The target is the acyl-coenzyme A thioesterase THEM4 from Armatimonadota, possibly just one domain of it. The site is a stretch of β-strands with adjoining loops, where hydrophobic side chains lie among charged ones. A 74-residue minibinder meets it with two helices.

Target sequence: MTDLLLDDGMCFGCGPDNPIGLRLSFAWNGDCYETRWTPQRTHQGWAGRVHGGMIGLVLDEILSRAALTRHGPHWVTAELTTRLVRPAQVGVPLVGQAWIESARPRLILCAGAVREQEGGALVATGQAKMMPVKR

Starting binder: DDEDELTEEELQRRRNRSMFRYFVRVFREAMAQPGPAGRLVARNTLRDAAGVLGPALTPAERRELRRMRREHAQ

In silico complex, binder last:
């Protein structure tokens, strides 16, 4: 039995079939992989504030997908570190960006940030170690 | 056999360099935009780079940050 990573459309981050998912879409802009997201009340922790875990989820999604799109669909997040710099507000559009720091046969290092779309104020930084699944 | 033997400290230093380069890219893209929106992004980027990296900036990076601040002030 080989390890298989199956995408059934229900990913919370990008799955088109997940009725409560974010349905994020992504594009490379040079060396930065980007997504845009306007948080809703259903993503809040305290009233009006985006749950910090949702910021982490968006970072995990964009960091892992940056690795996936450049290096194949067999990489998983082994470590995710987030630093929450500033609260994100419900209804304020955000941009997430990710870049690959290094890629080795068994380890990809990615980094990223979440910023407000207007004004560019930093909301969070993130780093991930991506490791391959066995085949 | 492919394991990188970097300590956590060395890994963090490499990540700090990568993060600084990202902030420089954001600043340069913002300064290339005409009008006050780009200048606001550039200003916030300078503040956030200093806040995130702080004492972890290398002397060369501190010099570059000072240069960027002067450019923005024009």
């Amino acid at each position: 039995m080989t390890d298989l990573l199956l995408d059934d459309g229900m990913c919370f981050g990008c799955g088109p079939d997940n009725p409560i998912g974010l349905r994020l879409s992504f594009a490379w802009n040079g060396d930065c992989y980007e997504t845009r997201w306007t948080p809703q009340r259903t993503h809040q922790g305290w009233a009006g504030r985006v749950h910090g875990g949702m910021i982490g989820l968006v970072l995990d999604e964009i960091l892992s997908r940056a690795a996936l799109t450049r290096h194949g669909p067999h990489w998983v997040t082994a470590e995710l570190t987030t630093r929450l710099v500033r609260p994100a507000q419900v209804g304020v559009p955000l941009v997430g960006q990710a870049w690959i720091e290094s890629a080795r046969p068994r380890l990809i290092l990615c980094a990223g940030a979440v910023r407000e779309q207007e004004g560019g104020a930093l909301v969070a930084t993130g780093q991930a170690k991506m490791m391959p699944v066995k085949r | 056999d492919d394991e990188d033997e970097l300590t956590e400290e060395e890994l963090q230093r490499r990540r700090n360099r990568s993060m600084f380069r990202y902030f420089v890219r954001v600043f340069r893209e913002a300064m290339a935009q005409p009008g006050p929106a780009g200048r606001l992004v550039a200003r916030n980027t300078l503040r956030d780079a200093a806040g995130v990296l702080g004492p972890a900036l290398t002397p060369a990076e501190r010099r570059e940050l000072r240069r960027m601040r002067r450019e923005h002030a024009q």

Every structure and binding outcome here comes from prediction, and none from measurement. Each round mutates the parent, meaning the best design so far.

## Round 1: Arg15→Glu/Val41→Ala

Is Arg15→Glu/Val41→Ala predicted to outperform the parent at binding? No, they perform alike, and the parent stays.

In the binder's first helix, Arg15 forms a salt bridge with target Glu101, lies against Gln127 and hydrogen-bonds to the Ala128 backbone. Glutamate keeps only the Gln127 contact. In the second helix, Val41 rests on target Gly119 and Gly120, whereas alanine just grazes Gly119. Neither original side chain seems essential.

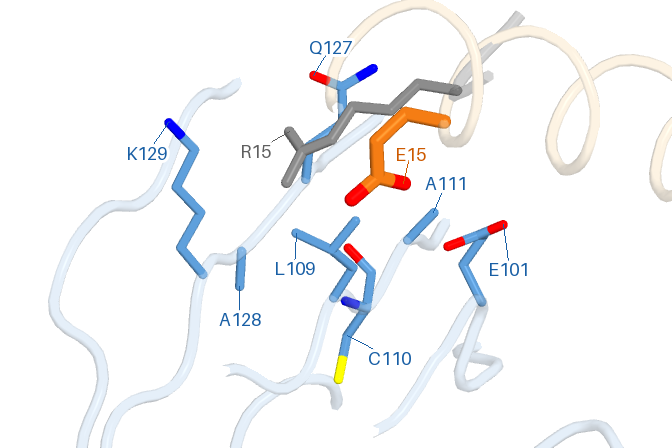
Arg15→Glu near target Glu101, Gln127 and Ala128, with the old side chain gray, the new one orange and target residues blue. Only one of the repeated predictions is pictured each time, with dashes for its possible hydrogen bonds; some don't hold up in repeat predictions, and the text doesn't count them.

## Round 2: Leu40→Phe

How does predicted binding shift, if at all, with Leu40→Phe? It shifts downward, so leucine stays.

Both side chains sit against target Gly119, so the contacts do not explain the drop well. A glycine in a loop may offer a larger, rigid ring little extra surface to cover.

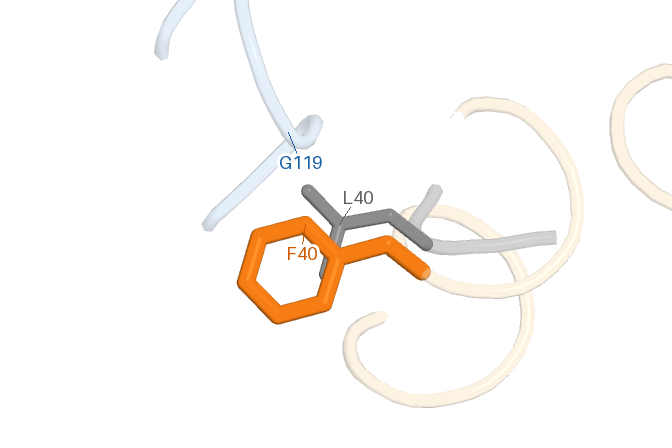
Leu40→Phe beside target Gly119.

## Round 3: Arg15→Ala/Asn44→Ser

True or false: Arg15→Ala/Asn44→Ser and the parent are predicted to bind about equally? True, and the parent is retained.

Binder Ser44 preserves the hydrogen bond that asparagine makes to the target's Gly119 backbone. Ala15 gives up arginine's polar interactions and only brushes target Glu101, Leu109 and Gln127. Again, a well-connected arginine appears to add little, perhaps because exposed polar groups do nearly as well with water.

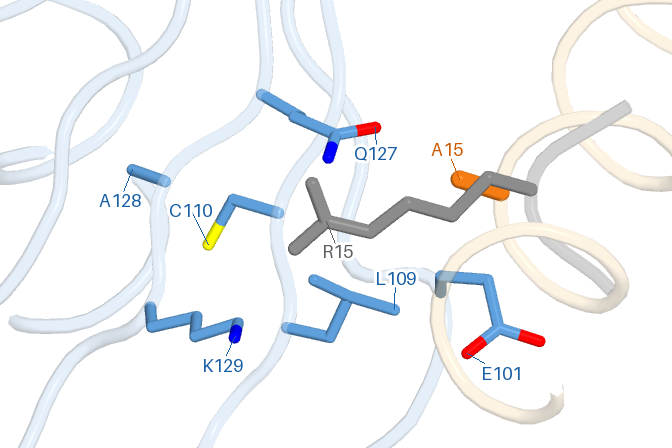
Arg15→Ala near target Glu101, Leu109 and Gln127.

## Round 4: Val26→Asp

Does Val26→Asp give better predicted affinity than the parent has? No, far poorer, and it is dropped.

Val26, in the binder's first helix, leans on target Arg115. Aspartate might look like a natural partner for arginine, yet the variant has no reliably placed complex. Valine probably uses the arginine's nonpolar surface, where a carboxylate would pay to shed its water.

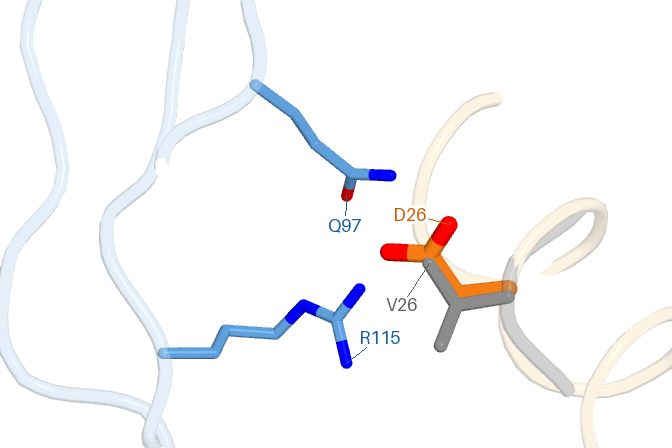
Val26→Asp laid onto the parent's pose, near target Gln97 and Arg115.

## Round 5: Met19→Asn/Gly51→Glu

What happens to binding with Met19→Asn/Gly51→Glu? It is predicted to become much weaker, so the parent stands.

Binder Met19 lies across target Trp99 and Thr125, while binder Gly51 skims target Arg83. The variant's placement is too uncertain to assign contacts. A short, polar asparagine may forfeit hydrophobic packing, or glutamate may crowd the second helix against the target; the pair does not separate these possibilities.

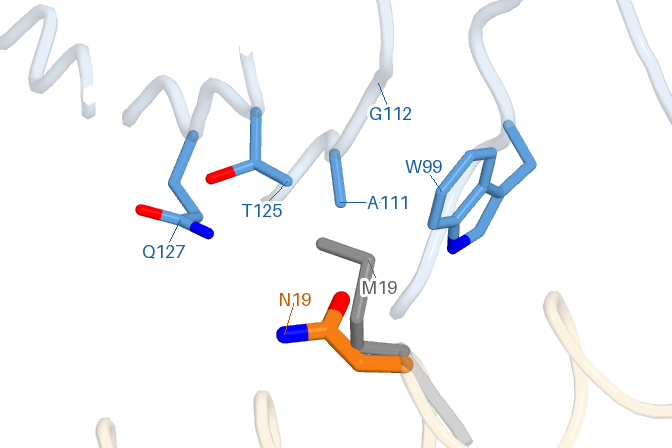
Met19→Asn laid onto the parent's pose, near target Trp99 and Thr125.

## Round 6: Asn44→Ser/Asp48→Lys

Does Asn44→Ser/Asp48→Lys outperform the parent in computed binding? No, it underperforms by a wide margin and is discarded.

In the parent, Asp48 ties the second helix to the target through a salt bridge with Arg86, a hydrogen bond to the Leu122 backbone and packing against that leucine. The variant finds no dependable binding mode. Since Ser44 is tolerated in round 3, suspicion falls on lysine, which would bring positive charge toward Arg86.

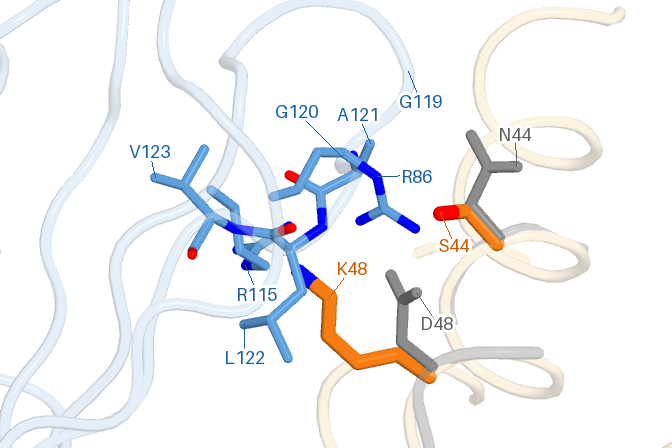
Asn44→Ser/Asp48→Lys laid onto the parent's pose, near target Arg86, Gly119 and Leu122.

## Round 7: Val26→Arg/Asp48→Asn

Which way, if any, does modelled binding move with Val26→Arg/Asp48→Asn? Steeply downward, and neither mutation is kept.

No trustworthy complex emerges, so we reason from the parent. Arginine at binder position 26 would face the like charge of target Arg115, and asparagine at 48 would lack the charge that pairs with target Arg86. Either or both could be responsible.

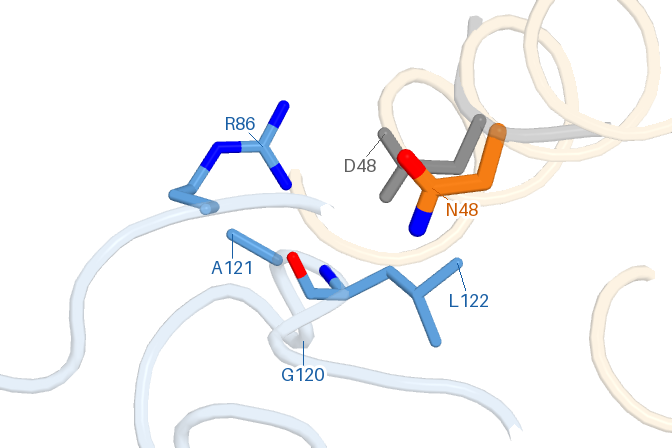
Asp48→Asn laid onto the parent's pose, near target Arg86 and Leu122.

## Round 8: Tyr22→Arg

Tyr22→Arg leaves predicted binding about where it is: true or false? False; the variant is far worse, and tyrosine stays.

From the first helix, Tyr22 nestles among target Cys32, Gln97, Trp99 and Ala113 and hydrogen-bonds to Gln97 and Arg115. With arginine, the binder cannot be placed with confidence. The spot seems suited to an aromatic ring with a polar tip, and a positive charge near Arg115 may add to the harm.

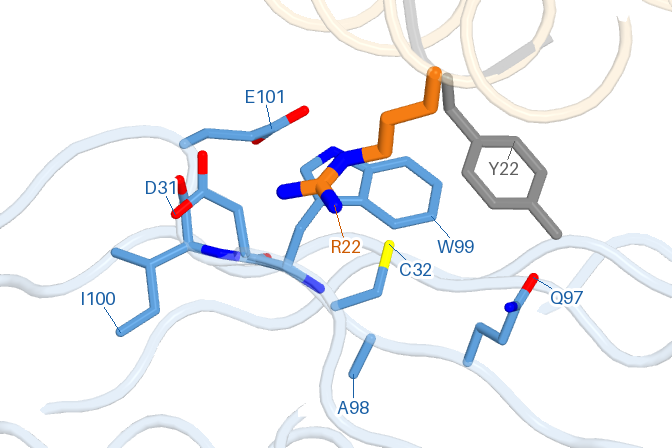
Tyr22→Arg laid onto the parent's pose, near target Cys32, Gln97 and Trp99.

## Round 9: Ser18→His/Tyr22→Met

Should we expect better affinity from Ser18→His/Tyr22→Met? No, the prediction is much poorer, and the parent remains.

Binder Ser18 hydrogen-bonds to target Trp99 and Glu101, in a space that histidine may overfill. Methionine at 22 is hydrophobic but has neither tyrosine's ring nor its hydroxyl. With both changed and the bound arrangement unresolved, we cannot divide the blame.

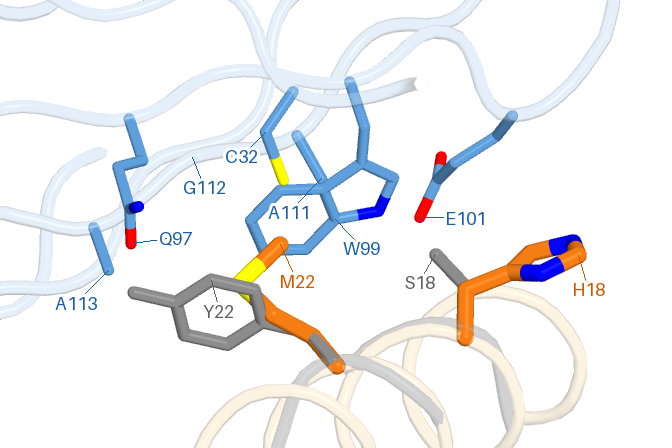
Ser18→His/Tyr22→Met laid onto the parent's pose, near target Gln97, Trp99 and Glu101.

## Round 10: Arg14→Trp/Asp48→Trp

What becomes of binding if we choose Arg14→Trp/Asp48→Trp? It is computed to weaken greatly, so both are set aside.

Binder Arg14 sits near the like charge of target Arg104; tryptophan instead covers target Glu101, Leu109, Cys110 and Gln127. Binder Trp48 lies on target Ala121 and Leu122 but loses aspartate's salt bridge and backbone hydrogen bond. Salt bridges to target Lys129 and Glu101 also go, although one to Glu79 appears. The added packing apparently cannot repay what is disrupted.

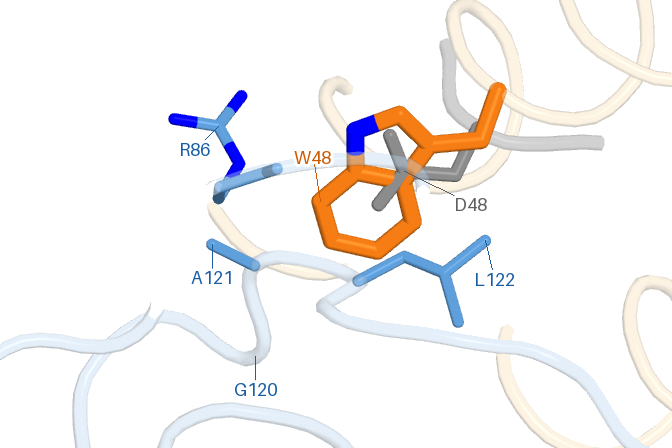
Asp48→Trp near target Arg86, Ala121 and Leu122.

## Round 11: Phe23→Ile

Is Phe23→Ile predicted to outdo the parent? No, it falls short, and phenylalanine stays.

Phe23 reaches from the first helix to target Leu122, while isoleucine makes no lasting contact with the target. Being hydrophobic is evidently not enough here; the ring's reach probably matters.

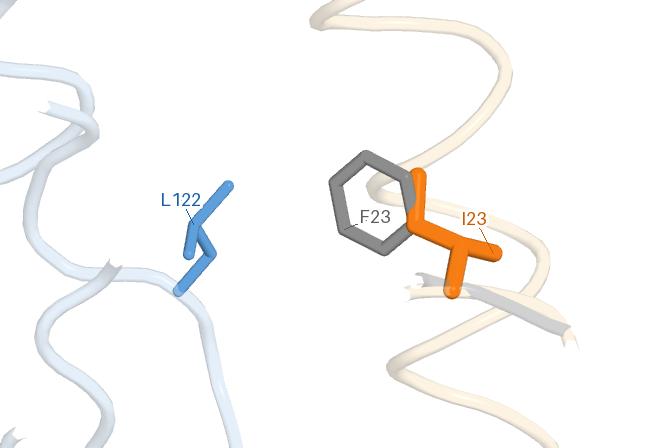
Phe23→Ile near target Leu122.

## Round 12: Asp2→Glu/Met19→Val

Can you say how predicted binding shifts, if at all, with Asp2→Glu/Met19→Val? It goes down, leaving the parent in place.

Binder position 2, in the opening loop, has no stable target contact with either residue. Val19 only grazes target Trp99 and loses Thr125, making it the likelier cause. Together with round 5, this suggests that position 19 needs methionine's length.

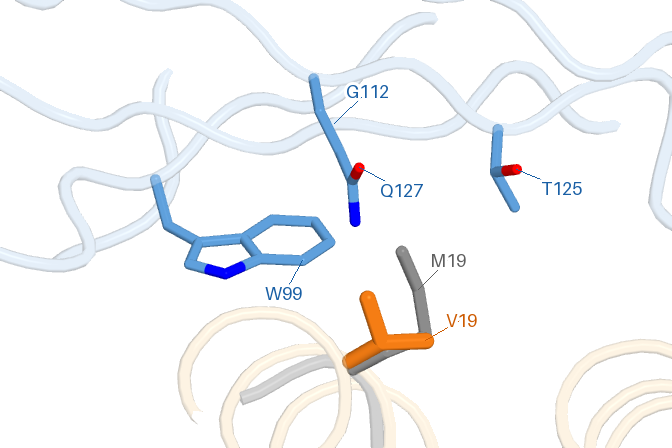
Met19→Val near target Trp99 and Thr125.

## Round 13: Val26→Ile

Suppose we claim that Val26→Ile roughly matches the parent in modelled binding. Is that true? It is, and valine is retained.

Isoleucine rests on target Arg115 just as valine does. Both are branched and nonpolar, which seems to suit this position, whereas both variants carrying a charge here fare badly.

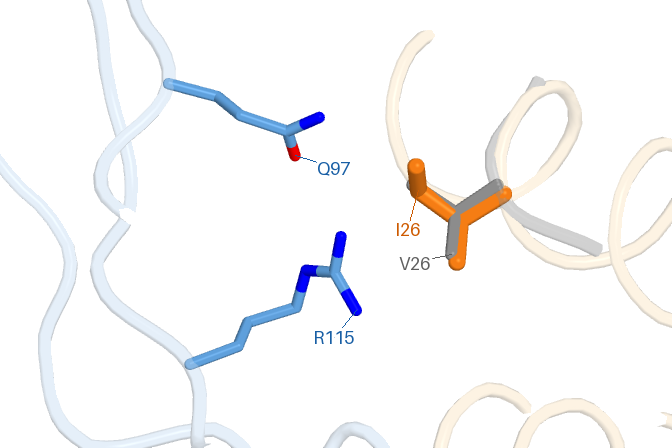
Val26→Ile near target Gln97 and Arg115.

## Round 14: Leu11→Phe/Arg25→His

Does Leu11→Phe/Arg25→His give better predicted affinity than the parent has? Yes, and it becomes the new parent.

Both positions lie in the first helix. Phe11 meets target Leu109, as leucine does, perhaps with a broader surface. Binder Arg25 touches target Cys32 and hydrogen-bonds to the Asn29 backbone, while histidine holds no persistent contact. These contacts do not clearly explain the gain, and neither mutation can claim it alone.

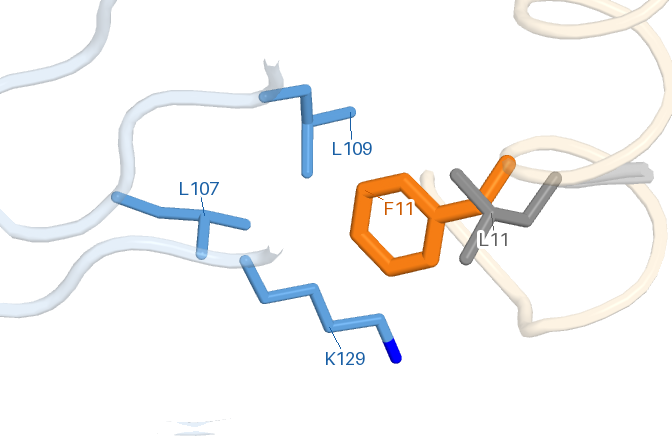
Leu11→Phe near target Leu107, Leu109 and Lys129.

## Round 15: Phe11→Leu

What happens if we go back with Phe11→Leu? Very little; predicted binding is roughly unchanged, and Phe11 stays.

Leucine makes only glancing contact with target Leu109 and Lys129, where the ring sits firmly on Leu109. Yet with His25 present, that looser fit costs nothing evident, so phenylalanine alone does not seem to account for the previous gain.

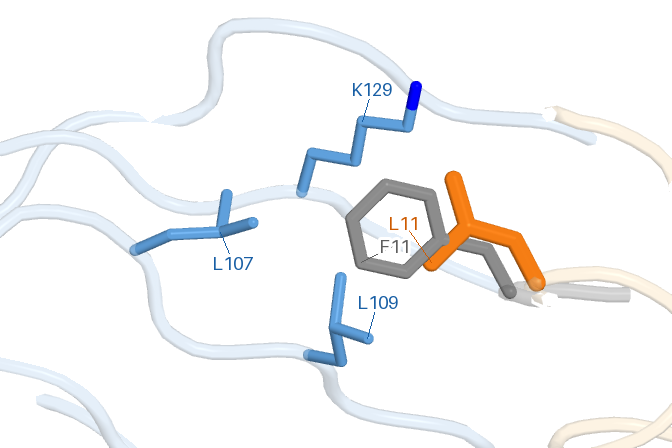
Phe11→Leu near target Leu107, Leu109 and Lys129.

## Round 16: Arg15→Asp

Does Arg15→Asp beat the parent at predicted binding? No, it does far worse and is dropped.

In this parent, Arg15 lies against target Gln127 and hydrogen-bonds to it. Aspartate still touches Gln127 but puts its negative charge against target Glu101. Alanine and glutamate are tolerated earlier, so losing arginine is an unlikely explanation. The longer glutamate may steer its charge away where aspartate cannot, though the parents also differ.

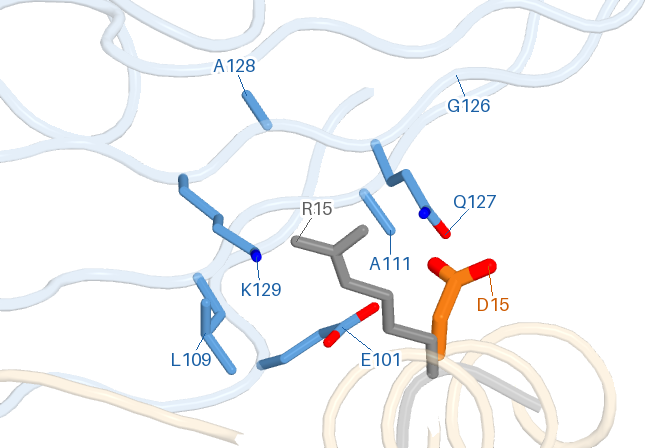
Arg15→Asp near target Glu101 and Gln127.

## Round 17: Arg15→Phe

How does computed binding respond, if at all, to Arg15→Phe? It shifts upward, and this variant becomes the parent.

Phenylalanine gives up the hydrogen bond to target Gln127 but spreads over Leu109, Cys110, Ala111 and Gln127. Nearby, binder Arg14 gains a salt bridge with target Glu101, while binder Ser18 loses its hydrogen bond to that residue. The likely benefit is that the ring buries a largely nonpolar patch while its neighbor attends to the charge.

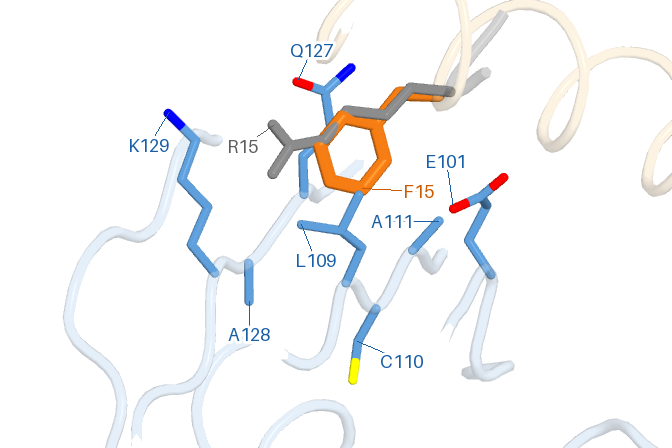
Arg15→Phe near target Leu109, Cys110, Ala111 and Gln127.

## Round 18: His25→Arg

True or false: His25→Arg and the parent have about equal predicted binding? True, so His25 stays.

Arginine restores the hydrogen bond to the target's Asn29 backbone and the contact with Cys32, both of which histidine lacks, to no clear advantage. Each mutation from round 14 can thus be undone singly, albeit in different parents, and the source of that gain remains unsettled.

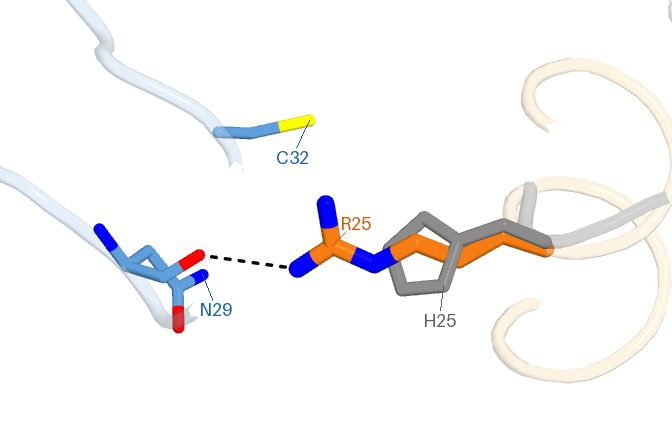
His25→Arg near target Asn29 and Cys32.

## The resulting design

The best design overall is the one from round 17. It carries Leu11→Phe/Arg15→Phe/Arg25→His and is predicted to bind far better than the starting binder, with a confidently modelled interface.

Final binder: DDEDELTEEEFQRRFNRSMFRYFVHVFREAMAQPGPAGRLVARNTLRDAAGVLGPALTPAERRELRRMRREHAQ

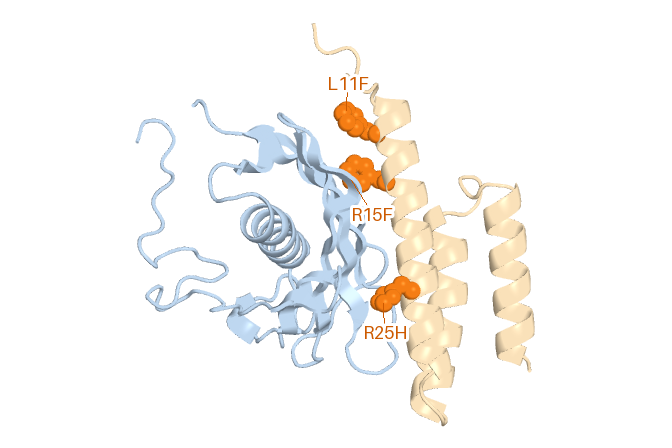
The whole final complex, with the target pale blue, the binder pale orange and the side chains that differ from the start as orange spheres.

## What does this target want?

The predictions favor a first helix that lays large, mostly nonpolar side chains along the target's strands. Binder Phe15 covers the target patch from Leu109 to Ala111 and is the only mutation shown to help by itself. Binder Met19 reaches target Trp99 and Thr125, Tyr22 offers both a ring and hydrogen bonds around target Gln97, and Phe23 reaches target Leu122. Binder position 11 accepts phenylalanine or leucine, 25 histidine or arginine, and 26 valine or isoleucine, while 18 is probably best kept small and polar.

On the second helix, the predictions favor aspartate at 48, facing target Arg86 and the Leu122 backbone. Every variant replacing it does far worse, though each also carries another mutation.

They argue against shortening binder residues 19 or 23, replacing Tyr22, putting a charge at 26, and placing phenylalanine at 40 or aspartate at 15. The polar contacts of the starting arginines at 15 and 25 appear expendable, and at 15 the predictions prefer an aromatic ring.